Designing a minibinder against a DNA methylase

The target is a DNA methylase, or possibly one domain of it: MSSGKGMGGHQSHASRTTTWLTPPAILRALGDFDLDPCGYPGWPTATRMICLPDDGLAADWAGRVWLNPPYGLAQWAWLAKLAAHGHGTALIFARTETRGFVNEVWGKADALFFLHGRIHFHRPGGERAQANAGAPSVLVAYGPQDVAVLAECSLAGTFIQLNRARRAAA

The starting minibinder: MKKKLIKATFTLEQIIYSDGGITIEKSQITLLFTDKADLKEIVDYHIEFKDRMAKRAAAKGNEFSLEIKIE

The two are predicted to dock like this:
Amino acid sequence: MSSGKGMGGHQSHASRTTTWLTPPAILRALGDFDLDPCGYPGWPTATRMICLPDDGLAADWAGRVWLNPPYGLAQWAWLAKLAAHGHGTALIFARTETRGFVNEVWGKADALFFLHGRIHFHRPGGERAQANAGAPSVLVAYGPQDVAVLAECSLAGTFIQLNRARRAAA
Amino acid sequence: MKKKLIKATFTLEQIIYSDGGITIEKSQITLLFTDKADLKEIVDYHIEFKDRMAKRAAAKGNEFSLEIKIE
Repeated sequence: MSSGKGMGGHQSHASRTTTWLTPPAILRALGDFDLDPCGYPGWPTATRMICLPDDGLAADWAGRVWLNPPYGLAQWAWLAKLAAHGHGTALIFARTETRGFVNEVWGKADALFFLHGRIHFHRPGGERAQANAGAPSVLVAYGPQDVAVLAECSLAGTFIQLNRARRAAA
Repeated sequence: MKKKLIKATFTLEQIIYSDGGITIEKSQITLLFTDKADLKEIVDYHIEFKDRMAKRAAAKGNEFSLEIKIE
């Protein structure tokens, strides 16, 4: 229901409490990505990275996309674009009952991978910390290549394939 | 039991040569470490990425480099 996260409002969205850098172990397990449209300067995740002030949501996406979207309501526009693009993987918190998760993940994704255990992240300008803000993490795959990668990856977690046709659910 | 913070700055640079001239793209991140093993992990990660990108850049006649400053 109520998440309570990100209530500070006035502060910079990226540098305070909601920005965390993709762990290298996750990327090593998932192979190479062509585009990260929501990247952080100096933290490499894909061959092409789009970082602020450039708007990765407005850009044309090509190739295999890695998405670690901004935390909060803004993330769902990013996941909607990834779903329409149909070739990539997102890392988000597993708030599976929220409207955005229902619409963009349960309604559109091809597979999920619920990560086990503790995940330690770096924050820009800071030390390594646990990404345990009260919610587990999930990898969300769109497209058959990304499904196959999640099904066979070496990460500790639980793979779930969603075998429903997206057009059949209206 | 005094812990010393290690500050590391990672700078990535890509130089792209094209008919329209030269494009230079530079990005940078600074991180703090209390554990040398954590520092090594992130250094190795950046070097691994740089090595892949340098090969891809060279194949296209471009350049990709990494500079690490540890303080």

All structures and outcomes here are computed rather than measured, and real binding may differ.

What is the expected binding outcome of the binder substitution L12G, with the starting design as the reference?

Prediction: Likely much impaired, so the reference stays. Leu12, on the binder's first strand, rests against target Gly42 and Pro44. With glycine, the binder cannot be placed reliably on the target. Removing the side chain probably costs both nonpolar contact and strand rigidity.

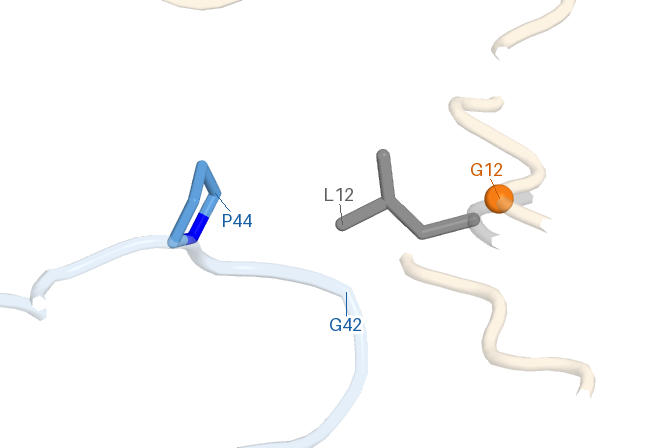
L12G beside target Gly42 and Pro44, with the old side chain gray, the new residue orange and the target's residues blue. Throughout, dashed lines are the polar contacts of just the one model drawn; only those that persist from model to model count as bonds in the text.

Does Y45F+R56K reduce the binder's affinity for the target?

Prediction: No, predicted affinity increases, and this candidate becomes the reference. On the binder's helix, Phe45 keeps the tyrosine's contacts with target Pro24, Leu27, Trp43 and Pro44 but gives up its hydrogen bond to the Pro44 backbone. Further along, binder Lys56 hydrogen-bonds to target Thr47, which arginine simply lay against. Phenylalanine plausibly suits such a nonpolar patch, though either substitution could supply the gain.

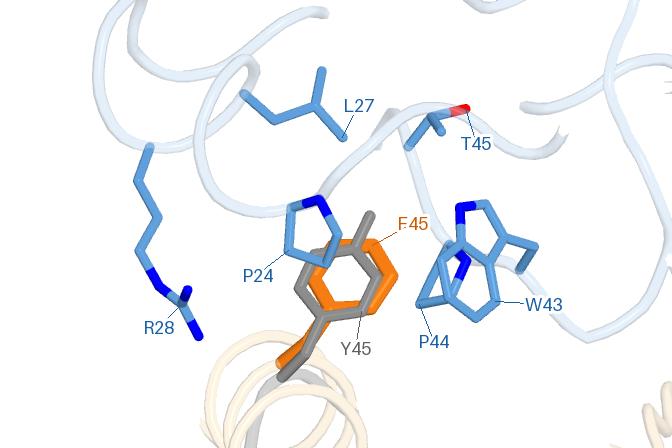
Y45F among target Pro24, Leu27, Trp43 and Pro44.

How would you characterise the impact of R52Y on the bound state?

Prediction: The modelled bound state is strongly destabilised, and the candidate is dropped. Arg52, on the binder's helix, only grazes target Asp32, yet tyrosine leaves no dependable binding arrangement. A positive charge near that acid may matter more than the light contact suggests.

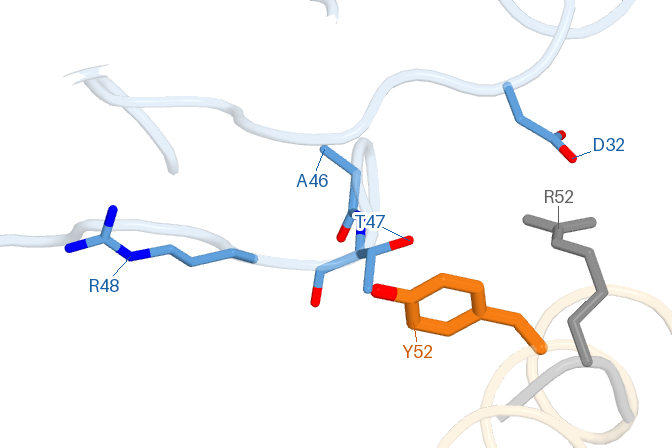
R52Y laid onto the earlier design's pose, near target Asp32, Ala46 and Thr47.

Would you expect D38E to destabilise the complex?

Prediction: No, stability likely stays about the same, and the reference is kept. Asp38, on the binder's helix, forms a salt bridge with target Arg128. The longer glutamate instead lies against target Arg128 and His122 and hydrogen-bonds to the histidine, apparently an even trade.

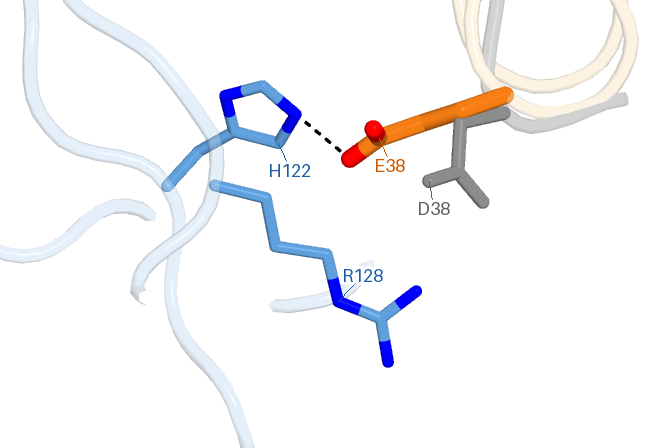
D38E with target His122 and Arg128.

What is the binding outcome of K3E+L31V?

Prediction: Greatly impaired binding is expected, so neither substitution is kept. Lys3, in a binder loop, forms a salt bridge with target Glu127, whereas glutamate finds no lasting partner. On the binder's second strand, Val31 retains leucine's contact with target Trp43 and adds His122. The first strand gains contacts, but binder Phe45 loses target Trp43 and Pro44, and binder His46 loses its hydrogen bond to target Gly42. Charge repulsion, the shorter side chain or both could drive this rearrangement.

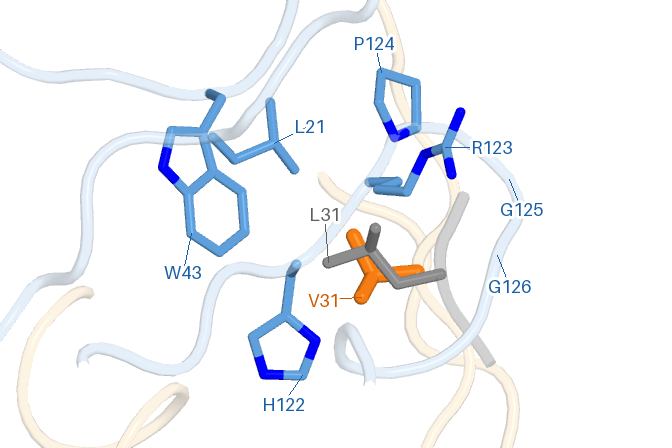
L31V near target Leu21, Trp43 and His122.

How is R52F expected to bind relative to the reference?

Prediction: Likely far more weakly, and the reference stands. Binder Arg52 sits at the edge of target Asp32, while the phenylalanine candidate has no convincing position on the target. Tyrosine fares similarly, which suggests that a neutral ring is a poor replacement for this flexible, charged chain.

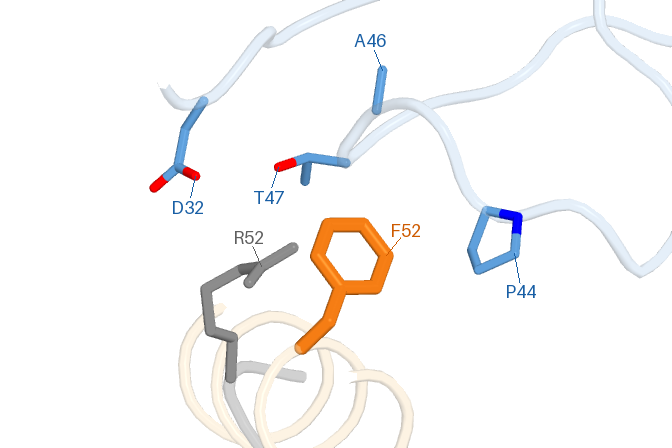
R52F laid onto the earlier design's pose, near target Asp32, Pro44, Ala46 and Thr47.

Does I42L reduce affinity for the target?

Prediction: Yes, predicted affinity falls sharply, so isoleucine stays. Ile42, on the binder's helix, meets target Pro24 and Trp43. Leucine meets Trp43 and His122 instead, and binder His46 loses its own contact with that tryptophan. Since leucine and isoleucine are the same size, the position of the branch probably matters.

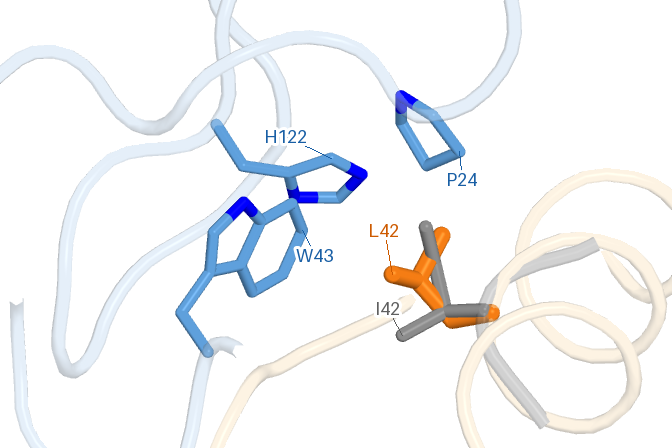
I42L beside target Pro24, Trp43 and His122.

What impact does E41H have on the bound state?

Prediction: Its computed stability is essentially unaltered, and the reference remains. Glu41, on the binder's helix, only brushes target Pro24, Ala25 and Arg28, and histidine just skims Arg28. Neither seems to contribute much.

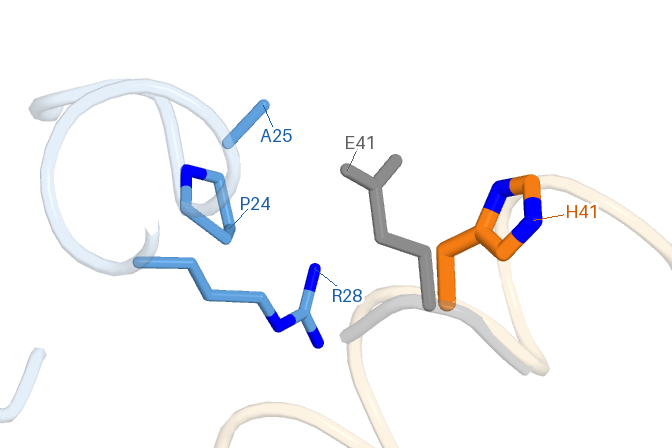
E41H near target Pro24, Ala25 and Arg28.

Would you expect F33Y to destabilise the complex?

Prediction: Yes, the complex is likely destabilised, and the substitution is discarded. Phe33, on the binder's second strand, leans on target His122. Tyrosine keeps this contact and adds a hydrogen bond. Binder Arg52 gains contact with target Asp32, but binder Ile29 loses target Leu21, and binder Leu32 loses its backbone hydrogen bond to target Gly126. Accommodating the hydroxyl may pull the strand out of place.

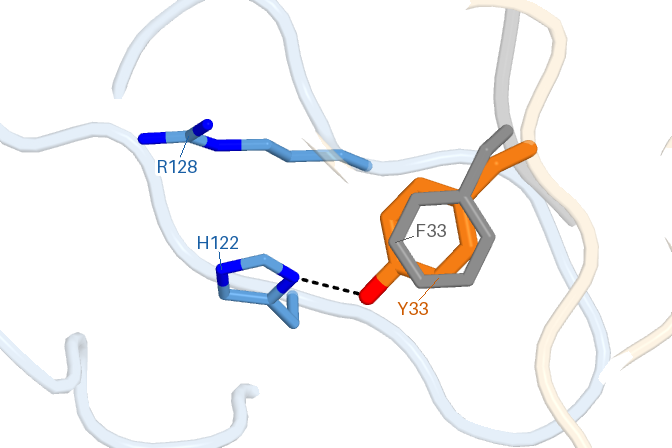
F33Y with target His122 and Arg128.

How would you describe the binding outcome of L32E+I42F?

Prediction: Modelled binding is severely impaired, and the reference holds. Binder Leu32 lies against target Gly126 and Glu127 and bonds to the Gly126 backbone, whereas glutamate hardly reaches target His122 and Gly126. Binder Phe42 keeps target Pro24 and Trp43 and adds His122. Despite some new contacts elsewhere, binder Thr30 loses its backbone bond to target Gly125, and binder Phe33 parts from target His122. Disrupted backbone pairing is a plausible cause, but neither substitution can be singled out.

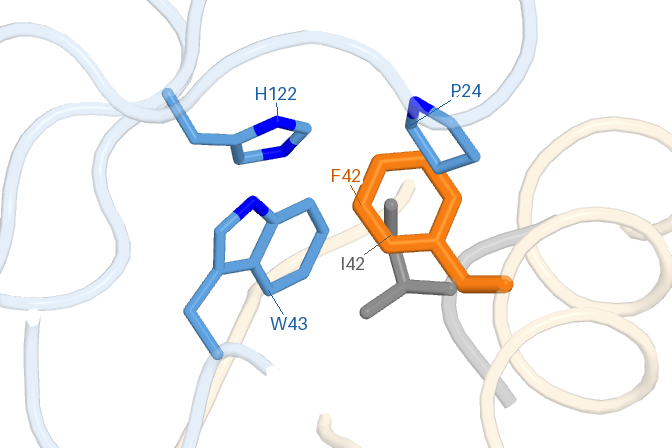
I42F among target Pro24, Trp43 and His122.

What binding outcome is expected for L12I?

Prediction: Likely comparable to the reference, which is retained. Binder Ile12 covers target Gly42 and Pro44 as leucine does, and binder Leu32 gains a contact with target Gly125. Given the glycine result, position 12 seems to need nonpolar bulk while tolerating different shapes.

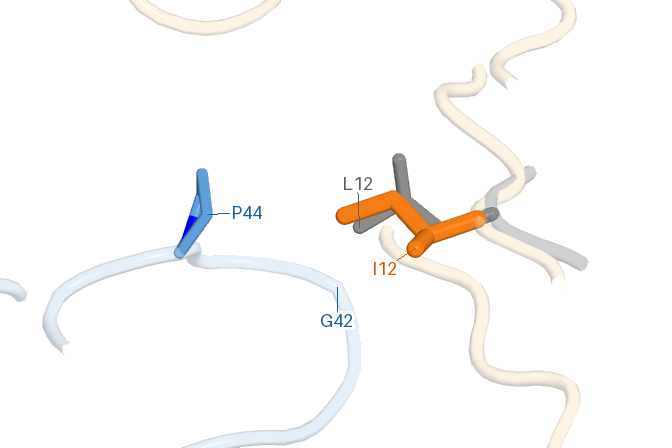
L12I beside target Gly42 and Pro44.

Does L31T+I42M reduce the binder's affinity?

Prediction: Yes, computed affinity drops steeply, and the pair is set aside. In the reference, binder Leu31 and Ile42 both touch target Trp43, with Ile42 also reaching target Pro24. The candidate's placement is too uncertain to show new contacts. A smaller, polar threonine or a long, flexible methionine could each spoil the fit around the tryptophan.

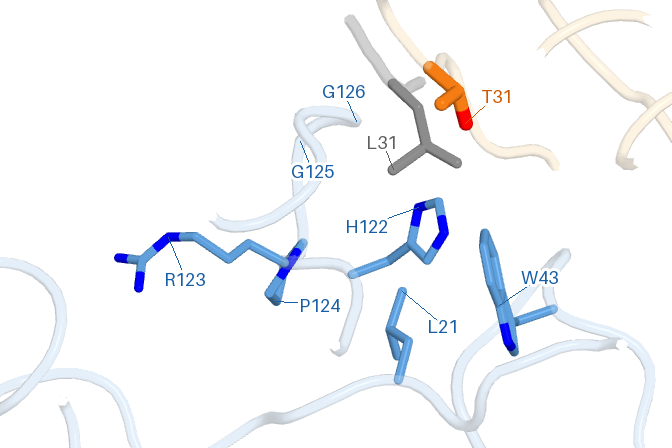
L31T near target Leu21, Trp43 and His122.

How does F49Y affect the bound state?

Prediction: The modelled bound state is stabilised, making this the new reference. Phe49, on the binder's helix, contacts target Pro44 and Ala46. Tyrosine keeps a ring against Pro44 and hydrogen-bonds to the backbone of target Ala46 and Thr47. The added hydroxyl appears to find polar partners without displacing the ring.

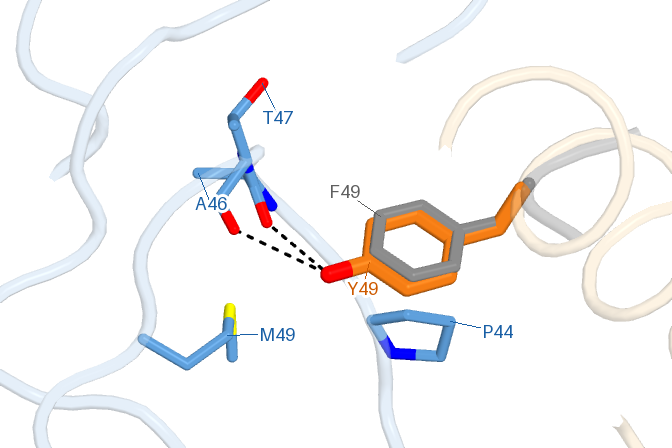
F49Y with target Pro44, Ala46 and Thr47.

Would you expect F45Y+R52K to destabilise the complex?

Prediction: Yes, the complex is likely less stable, so the reference is unchanged. Binder Tyr45 regains its hydrogen bond to the target Pro44 backbone but exchanges contacts with target Leu27 and Trp43 for Arg28. Binder Lys52 preserves the salt bridge that arginine now makes with target Asp32, while binder Asp38 loses a hydrogen bond to target His122. Poorer nonpolar contact at position 45 would fit the earlier Y45F+R56K result, although neither candidate isolates it.

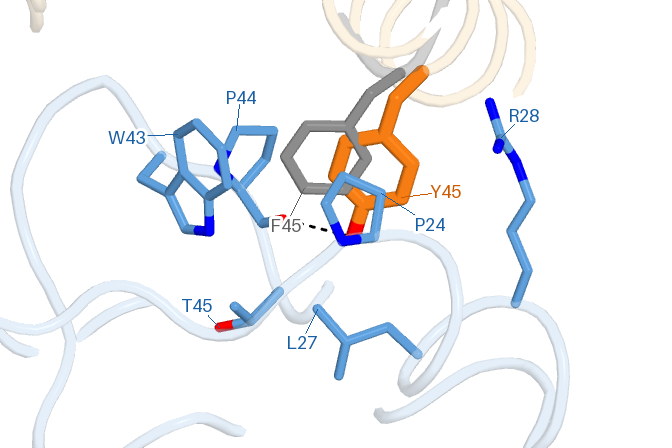
F45Y among target Pro24, Leu27, Arg28, Trp43 and Pro44.

What is the binding outcome of I42V?

Prediction: Improved binding is expected, and valine is carried into the reference. Binder Ile42 touches target Pro24, Trp43 and His122 at this stage. Valine keeps the latter two, and binder Glu41 takes up Pro24. Binder Phe33 and Asp38 lose their interactions with target His122, so contacts alone do not explain the gain. Valine shares isoleucine's branch next to the backbone, which leucine lacks, and may offer that shape with less crowding.

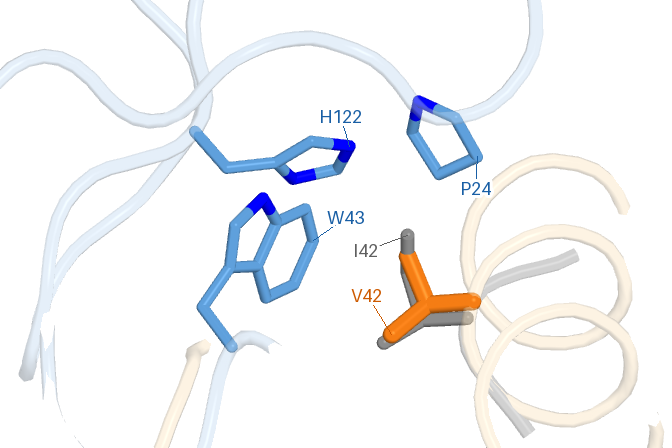
I42V beside target Pro24, Trp43 and His122.

How is Y49L+R52S expected to compare with the reference?

Prediction: Binding is likely much impaired, and both substitutions are dropped. Binder Leu49 still touches target Pro44 but lacks tyrosine's contact with Ala46 and its hydrogen bonds to the target backbone. Binder Ser52 makes no persistent contact, giving up the salt bridge to target Asp32. Both losses may contribute, and a new contact between binder Asp38 and target Arg128 does not offset them.

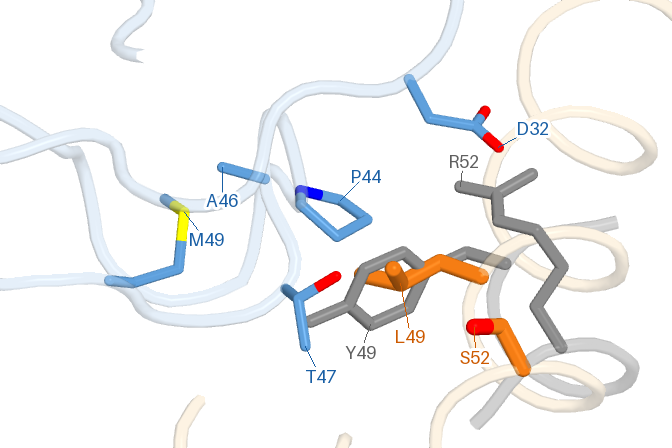
Y49L+R52S near target Asp32, Pro44, Ala46 and Thr47.

Does E41N reduce affinity for the target?

Prediction: No, predicted affinity seems steady, and the reference stays. Binder Glu41 rests on target Pro24, while asparagine makes only glancing contact with Pro24 and Arg28. As with histidine, the result suggests a tolerant position.

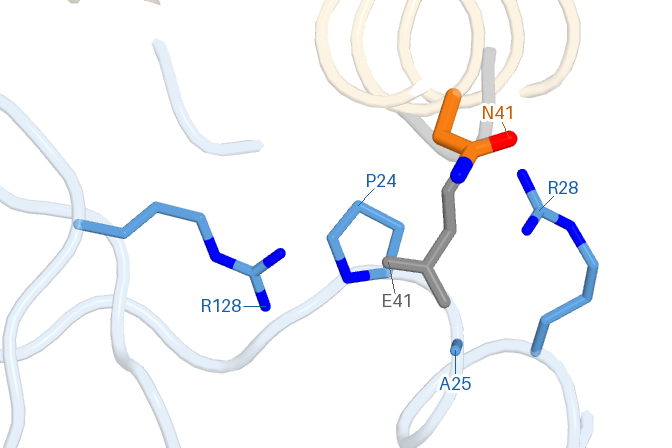
E41N near target Pro24, Ala25, Arg28 and Arg128.

The best design carries I42V+Y45F+F49Y+R56K and is predicted to bind far better than the start: MKKKLIKATFTLEQIIYSDGGITIEKSQITLLFTDKADLKEVVDFHIEYKDRMAKKAAAKGNEFSLEIKIE

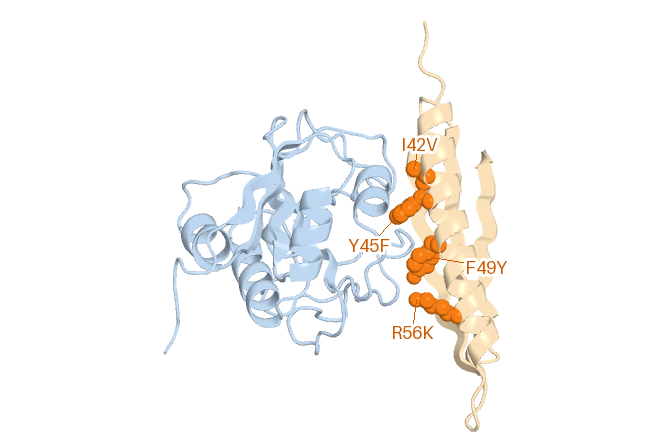
The final complex, with the target pale blue, the binder pale orange and the side chains that differ from the start as orange spheres.

What does this target want from a binder?

The predictions favor close nonpolar cover around target Trp43 and Pro44, supplied by binder Leu12, Ile29, Leu31, Val42 and Phe45, with His46 alongside. Leucine or isoleucine serves at position 12. Position 42 does best with compact valine, followed by isoleucine. The preferences for binder Leu31 and Phe45 rest only on paired substitutions.

Around this core, they favor binder Tyr49 bonding to the backbone of target Ala46 and Thr47, binder Arg52 facing target Asp32, and the backbone of binder Thr30 and Leu32 paired with target Gly125 and Gly126. Binder Lys3 near target Glu127 and binder Lys56 near target Thr47 belong to the best design, though neither is tested alone. Binder positions 38 and 41 accept the polar alternatives tried.

The predictions argue against glycine at binder position 12, tyrosine at 33, leucine at 42 and an aromatic ring at 52, and the paired substitutions also cast doubt on phenylalanine or methionine at 42. An extra hydrogen bond appears worthwhile only where the surrounding packing and backbone pairing survive.